# Mutating an antibody Fv against a GNAT family N-acetyltransferase

The target is a GNAT family N-acetyltransferase from an Actinomycetes bacterium: MTDVRGAEISIDQLQASEHDEALAVLARAFWPDPVFGFFAKTRVQEHQMLPGAFGAFVADAAPFDKCWAARAGDRVVGAAIWVPPGEMPRTKSREAMLQLRVARLLINGRNRMRGINLLAAVDKVHPHEPHWYLALLGTDPLVQGRGAGGRLLQPVLNIADNDGVLAYLETQKPENIAFYSRHGFTVADEISIEGSPTVWTMRREPR

Starting Fv, with VH and VL each numbered sequentially: VH: QVQLVQSGAEVRKPGASVKVSCKASGDTFGIDFISWVRQAPGQGLEWMGGIILLLDTTNYAQAFQGRVTITANESTSTAYMELSSLRSEDTAIYYCARDDFPDIDSGYWGAGTLVTVSS VL: DIQMTQSPSTLSASIGDRVTITCRASEGISNYLAWYQQKPGKAPKLLIYKASSLQSGAPSRFSGSGSGTDFTLTISSLQPDDFATYYCQQIYSLPMTFGGGTKLEIK

The predicted pose of the binder on its target:
């Protein structure tokens, strides 16, 4: 199978060997992005930041082995990166490493202090009760509209329902609110700081 | 070009403290993460801790928690490492190291500061 | 803490030899591994970052490979300047632990 447009999409766990392929897909899926665009001086610089930033989030989440891939044939065409209950908020050590990796990508950008303030406000509302945290979700534009994003959510949403545990995410694209709402998420907080992009938090109660 | 200039050799008695300085020159953007690494005579490298200047955040290895304090002064581009309650096994060369932007690997190193702890 | 096991601890080799040094992490560290060269009385010098990327100014006879837990530093044809001690370091998580070192000596 070489043509992803017509190939059947399967959902299975993301393998460590597929991380670079998944980062490329996530970068294509997110670009352009209101938050990364806020940090970048140009749209080209934004595009150059995305694989590195997502690599930092994948590195943080990877030890928990809760990452899924959507595949068309042998190709990764989507990824969902989750952090399991009890692992958010991050430990001081994990947070420091994440901040170090992400801050370094932003140093030649813009809005660094406003960006730090935005991220702190988002962190302040992060739940402390046990929850599944969706760190990243994206599908290759070539396969968008085929339900792959919703299918990527299902393995963990089923676990969350069986265990009676909420799921949580942040989104900076208002068009994604409708998508997550179809999967049982509702807006919990809207973080609007003057001069900064808006971030919505969404929660999903177990069924 | 970044140079890291460390303070001179120190001699201390057990139980004392020592404060080593590390002055960065050439590129003020380059003080994003400063690590301190020590090497006892004939031994390997031991990571002690570091400071993330942008976030004013410090992190220490477990072995040094409670004895080491890492600080920085941005106006002088100088980082400091203070080690308290010194013991003879703290005799070592103490290095500061800075990451080689855009990566977090230690691409720039000071020449080291010998700290000798003897009674 | 992630433990880094480096082998061999001492290696004797001749000029022109191909030399291989290994480093094993106690947990997966992806490609967040650096290699350093240290000569007596000198600070360590970065050779390889991201497991396989050659640092600017490092000789092309040095190469790195591996990901996950198993990593290798290779010197394709040993030169007189290469007799030194080599360290790996993981930069995946804090504390950023070093391997025990490999002293490369003239046979």
């Amino acid at each position: 199978m070489t043509d992803v447009r017509g190939a059947e999409i399967s959902i299975d766990q993301l393998q460590a060997s597929e991380h670079d392929e998944a980062l490329a897909v996530l970068a294509r899926a997110f670009w352009p992005d209101p938050v990364f665009g806020f940090f970048a001086k140009t749209r080209v610089q934004e595009h150059q930041m995305l694989p590195g930033a997502f690599g930092a989030f994948v590195a943080d989440a990877a030890p928990f082995d809760k990452c899924w891939a959507a595949r068309a044939g042998d190709r990764v065409v989507g990824a969902a990166i989750w952090v399991p209950p009890g692992e958010m908020p991050r430990t001081k050590s994990r947070e420091a490493m994440l901040q170090l990796r992400v801050a370094r990508l932003l140093i030649n950008g813009r809005n660094r202090m406003r960006g730090i303030n935005l991220l702190a406000a988002v962190d302040k509302v992060h739940p402390h009760e046990p929850h599944w945290y969706l760190a990243l979700l994206g599908t290759d534009p070539l396969v968008q509209g085929r339900g792959a994003g919703g299918r990527l959510l299902q393995p963990v949403l089923n676990i969350a329902d069986n265990d009676g545990v909420l799921a949580y995410l942040e989104t900076q694209k208002p068009e994604n609110i409708a998508f997550y709402s179809r999967h049982g998420f509702t807006v919990a907080d809207e973080i609007s700081i003057e001069g900064s992009p808006t971030v919505w938090t969404m929660r999903r109660e177990p069924r | 070009q970044v140079q890291l200039v460390q303070s001179g050799a120190e001699v201390r008695k057990p139980g004392a403290s020592v404060k080593v300085s590390c002055k960065a020159s050439g590129d003020t953007f380059g003080i994003d993460f400063i690590s301190w690494v020590r090497q006892a005579p004939g031994q390997g490298l031991e990571w002690m801790g570091g400071i993330i200047l942008l976030l004013d955040t410090t992190n220490y290895a477990q072995a040094f928690q409670g004895r080491v304090t890492i600080t920085a002064n941005e106006s002088t581009s100088t980082a400091y490492m203070e080690l308290s309650s010194l013991r003879s096994e703290d005799t070592a060369i103490y290095y500061c190291a800075r990451d080689d932007f855009p990566d977090i690997d230690s691409g720039y190193w000071g020449a080291g500061t010998l700290v000798t702890v003897s009674s | 803490d992630i433990q880094m096991t480096q082998s061999p601890s001492t290696l004797s080799a001749s000029i022109g030899d191909r030399v291989t040094i290994t480093c094993r992490a106690s947990e997966g560290i992806s490609n967040y591994l650096a290699w350093y060269q240290q000569k007596p009385g000198k600070a360590p010098k970065l050779l390889i970052y991201k497991a396989s990327s050659l640092q600017s100014g490092a000789p092309s006879r040095f190469s790195g490979s591996g990901s996950g837990t198993d990593f290798t530093l290779t010197i394709s044809s040993l030169q007189p300047d290469d007799f030194a001690t080599y360290y790996c370091q993981q930069i995946y998580s804090l504390p950023m632990t070093f391997g025990g070192g490999t002293k490369l000596e003239i046979k």

Every verdict on binding here comes from a computed assessment of a predicted structure, so neither is a measurement.

## VH L55F and I104V

VH Leu55 in CDR-H2 rests on target Gln99, while VH Ile104 in CDR-H3 meets target Leu100, Arg101 and Arg104. Predicted affinity increases, making this mutant the current lead.

VH Phe55 keeps that contact and adds target Ala103, Leu106 and Ile116. VH Val104 has no lasting contact, and VH Asp99 loses its salt bridge to target Arg104. The wider hydrophobic coverage probably outweighs these losses, though the mutations are not tested separately.

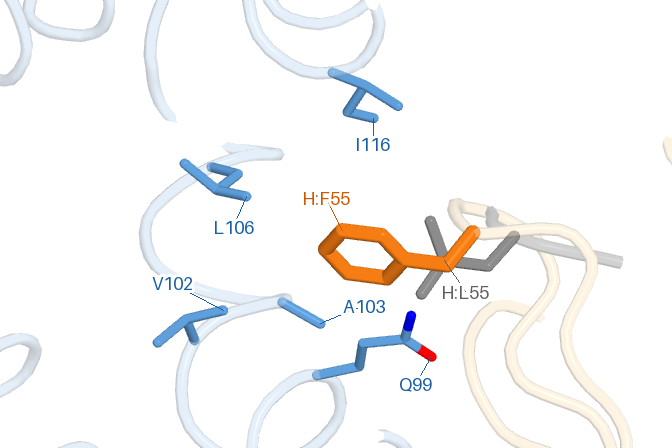
VH L55F beside target Gln99, Ala103, Leu106 and Ile116, with the old side chain gray, the new one orange and target residues blue. Dashes in these pictures mark polar contacts in a single prediction; the text goes by what most predictions agree on, which may be fewer bonds.

## VH I52M

VH Ile52 in CDR-H2 lies against target Ala96 and Leu100. Computed binding is essentially unchanged, and the mutation is dropped. Methionine exchanges target Ala96 for Ala103, apparently an even trade.

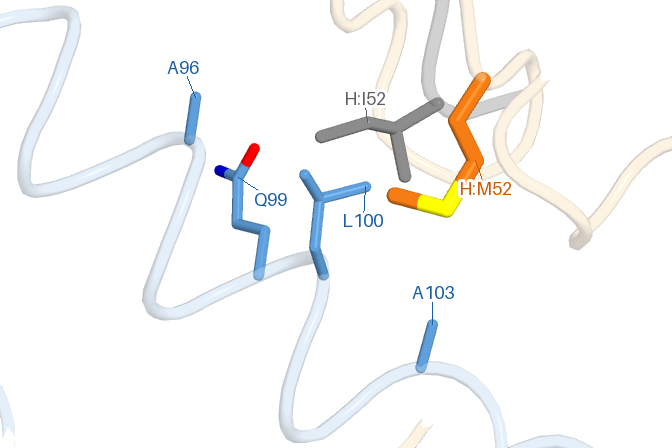
VH I52M with target Ala96, Leu100 and Ala103.

## VH T57N and VL Y92E

VH Thr57 hydrogen-bonds to target Gln99. VL Tyr92 in CDR-L3 bonds to the backbone of target Ala59 and, through its own backbone, to target Arg101. The pair underperforms the current lead in silico.

VH Asn57 preserves its hydrogen bond. VL Glu92 gains a salt bridge to target Arg101 but loses target Ala59, so charge pairing may not repay the loss of tyrosine.

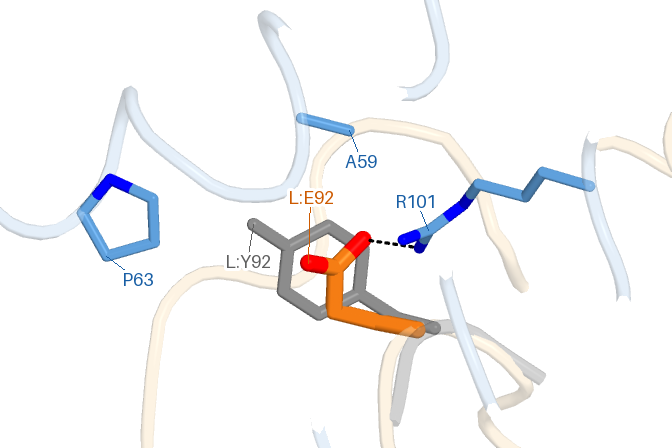
VL Y92E with target Ala59, Pro63 and Arg101.

## VH T57Y and F101A, VL Y32E and S93M

VH Thr57 bonds to target Gln99, and VH Phe101 covers target Leu100. VL Tyr32 and VL Ser93 only graze target Arg101 and Met97, respectively. Computed binding goes down sharply.

The mutant cannot be reliably placed on the target. Removing the ring from target Leu100 is one plausible cause, but any of the mutations could contribute.

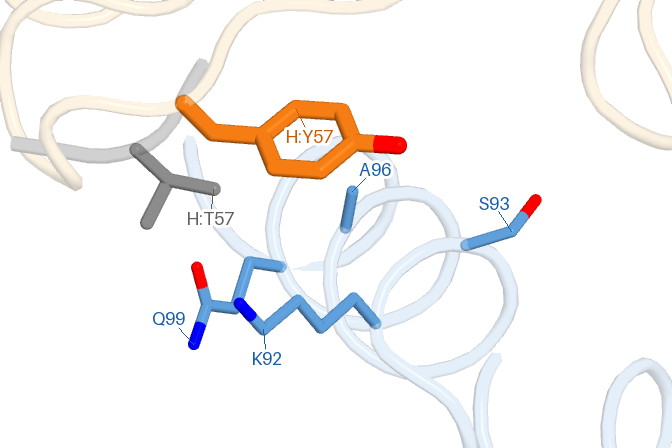
VH T57Y with target Lys92, Ser93, Ala96 and Gln99.

## VH F55L and F101Y

VH Phe55 spans target Gln99, Ala103, Leu106 and Ile116, and VH Phe101 sits on target Leu100. This mutant is predicted to bind worse.

VH Leu55 falls short of target Leu106, and VH Tyr101 shifts to target Arg104. Both mutations give up hydrophobic contact, which may explain the decline.

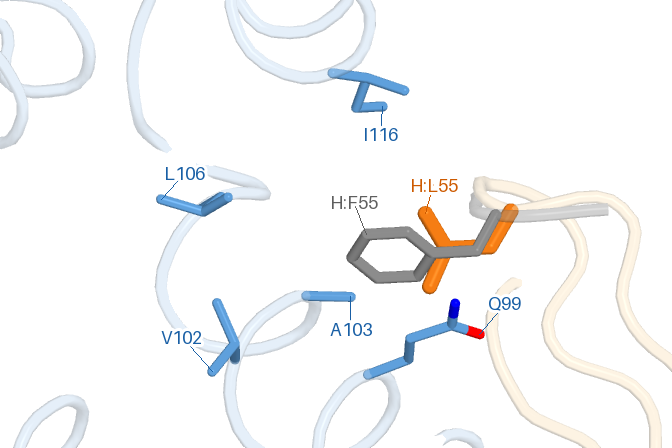
VH F55L with target Gln99, Ala103, Leu106 and Ile116.

## VL Y32R

VL Tyr32 in CDR-L1 just brushes target Arg101. Predicted affinity holds about level, so the current lead stays. The new arginine puts a like charge near target Arg101, and the tolerance suggests this edge contributes little.

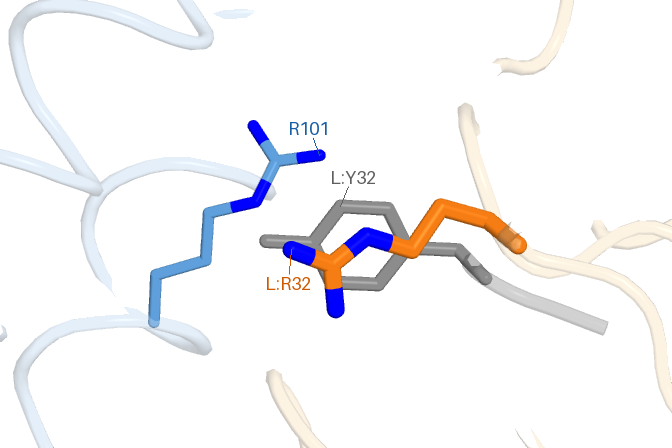
VL Y32R beside target Arg101.

## VH F33R, VL Y92R, L94A and M96L

VH Phe33 in CDR-H1 contacts target Leu100, VL Tyr92 bonds to target Ala59 and Arg101, and VL Leu94 and Met96 lean on target Met97. Together, the mutations are expected to reduce affinity greatly.

No dependable binding arrangement emerges. Adding charge and trimming side chains around target Met97 and Leu100 likely disrupts a nonpolar patch.

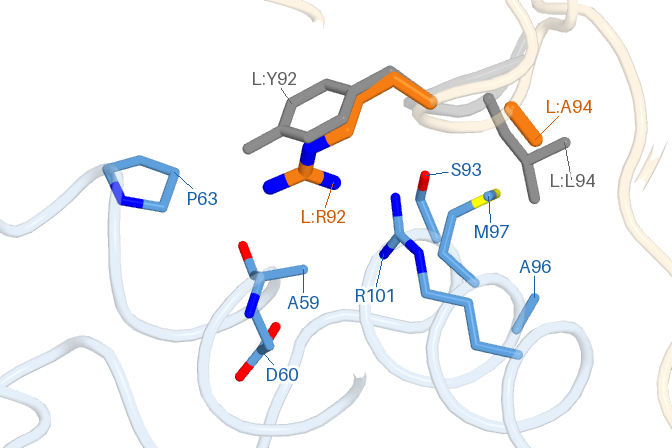
VL Y92R and L94A laid onto the current lead's pose, near target Ala59, Met97 and Arg101.

## VH L54P, N59H and D105N, VL L94G

VH Leu54 touches target Ala103, Leu106 and Ile116, and VL Leu94 touches target Met97. VH Asn59 skims target Lys92, Ser93 and Ala96, as VH Asp105 does target Arg104. Predicted affinity decreases.

VH Pro54 reaches only target Ile107, VH His59 meets target Ala96, and VH Asn105 has no stable partner. VL Gly94 makes a backbone hydrogen bond to target Ser93. Losing both leucines probably costs more than these contacts return.

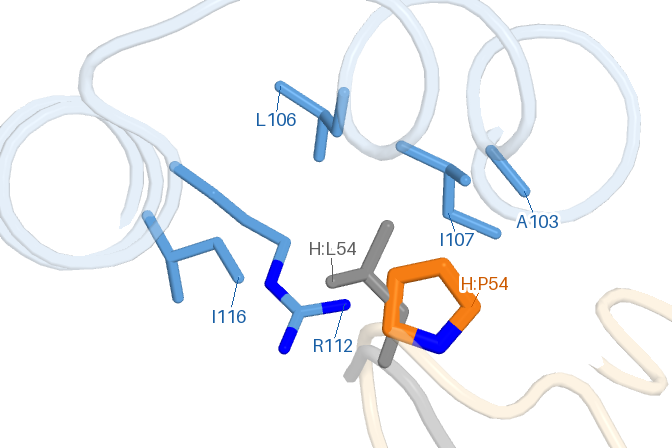
VH L54P with target Ala103, Leu106, Ile107 and Ile116.

## VH D32G, F55L and T57P, VL S93T

VH Asp32 lies against target Ile107, VH Phe55 covers the patch around target Ala103, and VH Thr57 bonds to target Gln99. VL Ser93 hardly reaches target Met97. The mutant underperforms by a wide margin in silico.

VH Gly32 and Pro57 lose contact, VH Leu55 retains only target Gln99, and VL Thr93 stays peripheral. Neighboring VH Leu54 also loses contacts, suggesting that CDR-H2 as a whole is disturbed, perhaps by the proline.

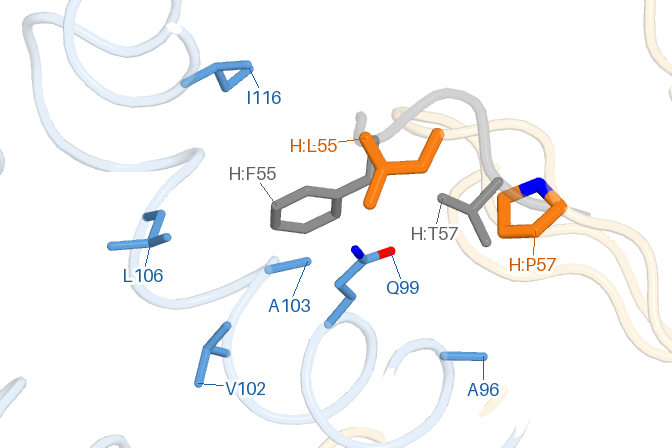
VH F55L and T57P with target Gln99, Ala103, Leu106 and Ile116.

## VH F55E, D100E and F101T, VL I91T

VH Phe55 and Phe101 cover the surface around target Ala103 and Leu100, respectively. VH Asp100 forms a salt bridge with target Arg104, and VL Ile91 grazes target Met97 and Arg101. Computed binding goes down steeply.

The predicted complex is too uncertain to read contacts from. Replacing aromatic rings with polar groups plausibly leaves the hydrophobic surface poorly matched.

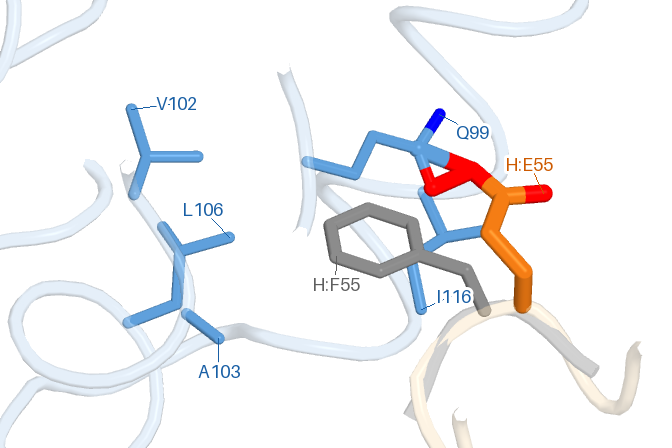
VH F55E with target Val102, Ala103, Leu106 and Ile116.

## VH L54Y

VH Leu54 in CDR-H2 sits against target Ala103, Leu106 and Ile116. The mutation is expected to enhance affinity and joins the current lead.

VH Tyr54 covers target Leu106, Ile107, Arg112 and Ile116. Target Arg112 also gains hydrogen bonds to the backbone of VH Leu53 and Tyr54, plus a salt bridge to framework VH Glu74. The larger ring seems to extend the interface enough to offset the hydrogen bonds lost by VL Tyr92.

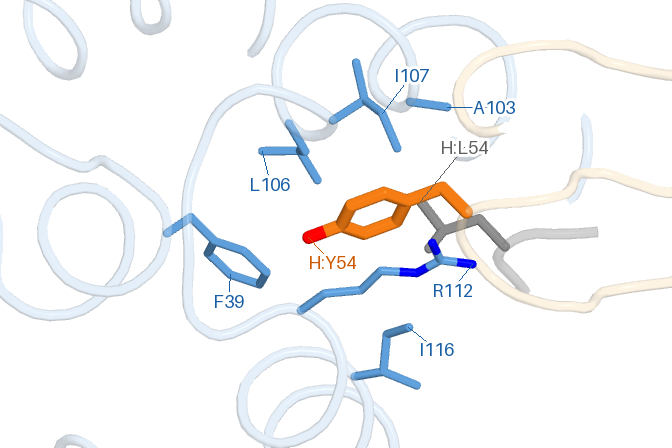
VH L54Y with target Leu106, Ile107, Arg112 and Ile116.

## VH F55L, VL Y32R, S93R and L94D

VH Phe55 now contacts target Gln99, Val102, Ala103 and Ile116. VL Leu94 engages target Ser93 and Met97, while VL Tyr32 and Ser93 make only glancing contact. This combination is predicted to bind worse.

The Fv moves to another site, with VH Leu55 on target Gln154 and VL Asp94 paired with target Arg182. The move may reflect a poorer fit at the original site.

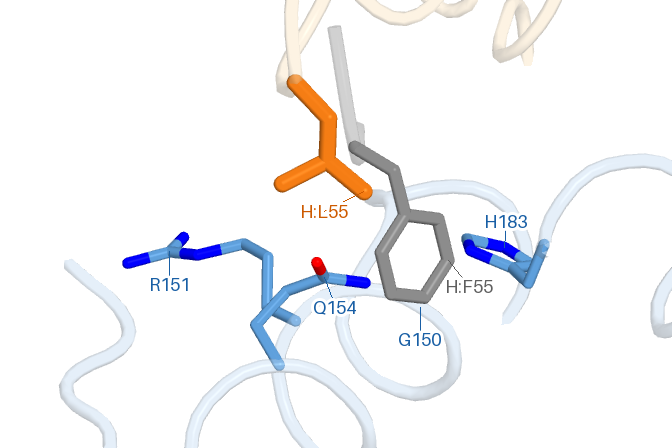
VH F55L with the current lead laid onto the new pose, near target Arg151, Gln154 and His183.

## VH Y54F and D100E

VH Tyr54 engages target Leu106, Ile107, Arg112 and Ile116, and VH Asp100 pairs with target Arg104. Predicted affinity decreases markedly.

VH Phe54 keeps the same contacts, whereas VH Glu100 loses the salt bridge and nearly all contact with target Arg104. That hints at the glutamate, but the missing tyrosine hydroxyl cannot be ruled out.

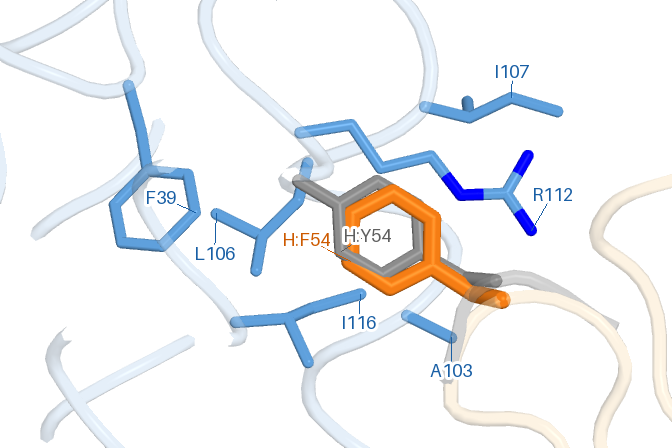
VH Y54F with target Leu106, Ile107, Arg112 and Ile116.

## VL I91V

VL Ile91 in CDR-L3 makes faint contact with target Met97. Computed binding scarcely moves, and isoleucine stays. Valine is equally marginal, so the removed carbon probably does little.

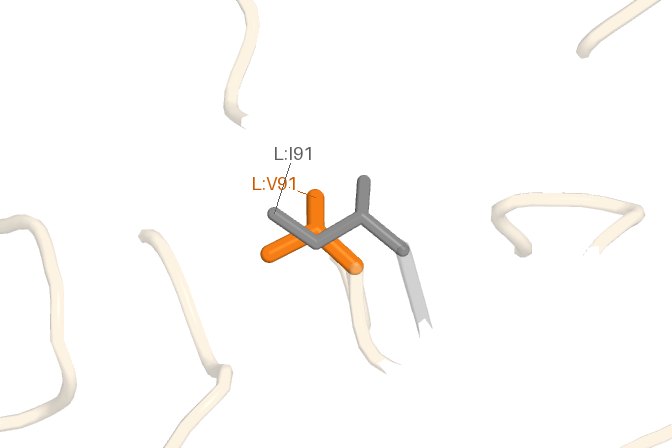
VL I91V, with no target residue near enough to draw.

## VH L53W

VH Leu53 hydrogen-bonds to target Arg112 through its backbone. The mutant roughly ties the current lead in silico and is not kept.

Tryptophan adds packing against target Ile107 and Arg112, but the VH Glu74 salt bridge disappears. The effects may cancel.

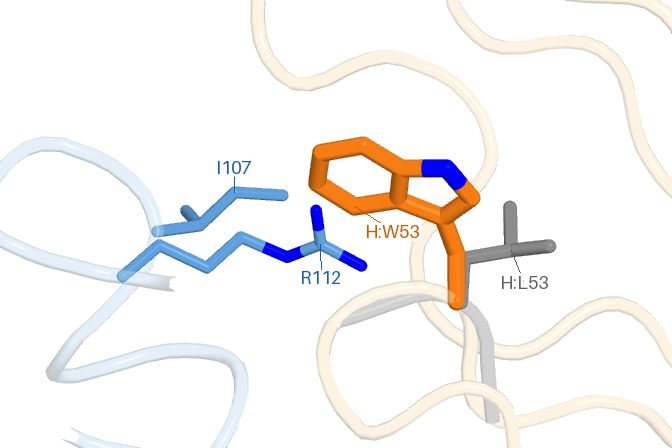
VH L53W with target Ile107 and Arg112.

## VL M96F

VL Met96 in CDR-L3 rests on target Met97. Computed binding goes up, and this mutant becomes the current lead.

VL Phe96 reaches both target Met97 and Leu100, likely filling this nonpolar patch more fully. The gain comes even though VH Asp100 loses its salt bridge to target Arg104.

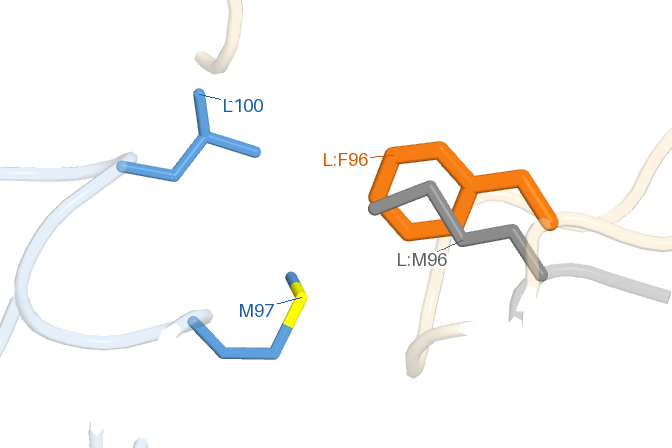
VL M96F with target Met97 and Leu100.

## VH L53E, D56G and D100R, VL I91F

VH Leu53 and Asp100 make backbone hydrogen bonds to target Arg112 and Arg104, respectively. VH Asp56 has no consistent contact, and VL Ile91 brushes target Met97. The mutant is predicted to bind better, and all its mutations are kept.

VH Glu53 retains the backbone bond, VH Arg100 lies against target Arg104, VH Gly56 stays out of contact and VL Phe91 remains marginal. Elsewhere, VH Phe29 reaches target Ile107 and Asn108, and VH Asn59 bonds to target Ser93. A small repositioning may be responsible, but the contacts single out no mutation.

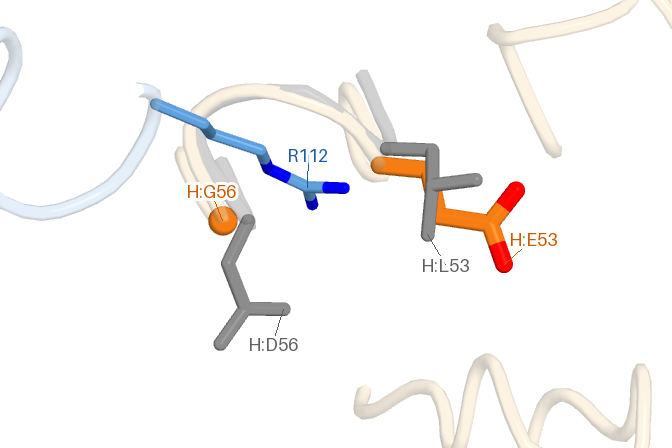
VH L53E and D56G with target Arg112.

## The final design and what this target wants

The best design overall carries VH L53E, L54Y, L55F, D56G, D100R and I104V with VL I91F and M96F. It is predicted to bind far better than the starting Fv, and its modelled interface is confident.

Final sequence: VH: QVQLVQSGAEVRKPGASVKVSCKASGDTFGIDFISWVRQAPGQGLEWMGGIIEYFGTTNYAQAFQGRVTITANESTSTAYMELSSLRSEDTAIYYCARDRFPDVDSGYWGAGTLVTVSS VL: DIQMTQSPSTLSASIGDRVTITCRASEGISNYLAWYQQKPGKAPKLLIYKASSLQSGAPSRFSGSGSGTDFTLTISSLQPDDFATYYCQQFYSLPFTFGGGTKLEIK

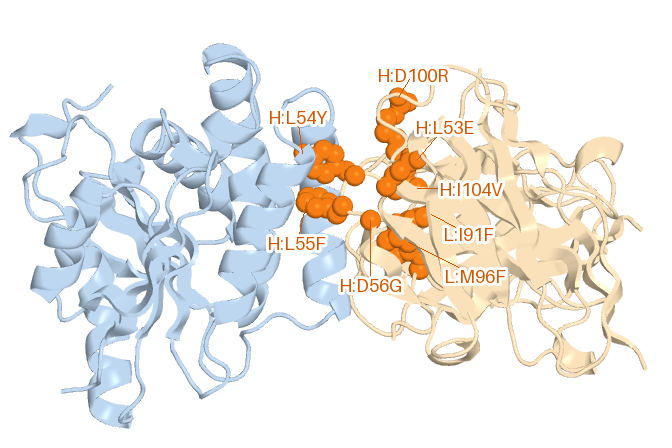
The final complex, with the target pale blue, the binder pale orange and side chains that differ from the start as orange spheres.

The predictions favor aromatic side chains on the target's hydrophobic helical surface. VH Tyr54 and Phe55 cover the patch formed by target Val102, Ala103, Leu106, Ile107 and Ile116. VL Phe96, VL Leu94, VH Phe33 and VH Phe101 surround target Met97 and Leu100. The clearest evidence is for VH Tyr54 and VL Phe96, each introduced alone.

Polar contacts border these patches. VH Thr57 bonds to target Gln99, while the CDR-H2 backbone and VH Glu74 hold target Arg112. A salt bridge to target Arg104 appears dispensable, and VH 53, VL 32 and VL 91 each tolerate the single substitution tried.

The predictions argue against shrinking or charging the hydrophobic anchors, putting proline in CDR-H2, or placing glutamate at VH 100, although each of these warnings rests on mutants with several changes.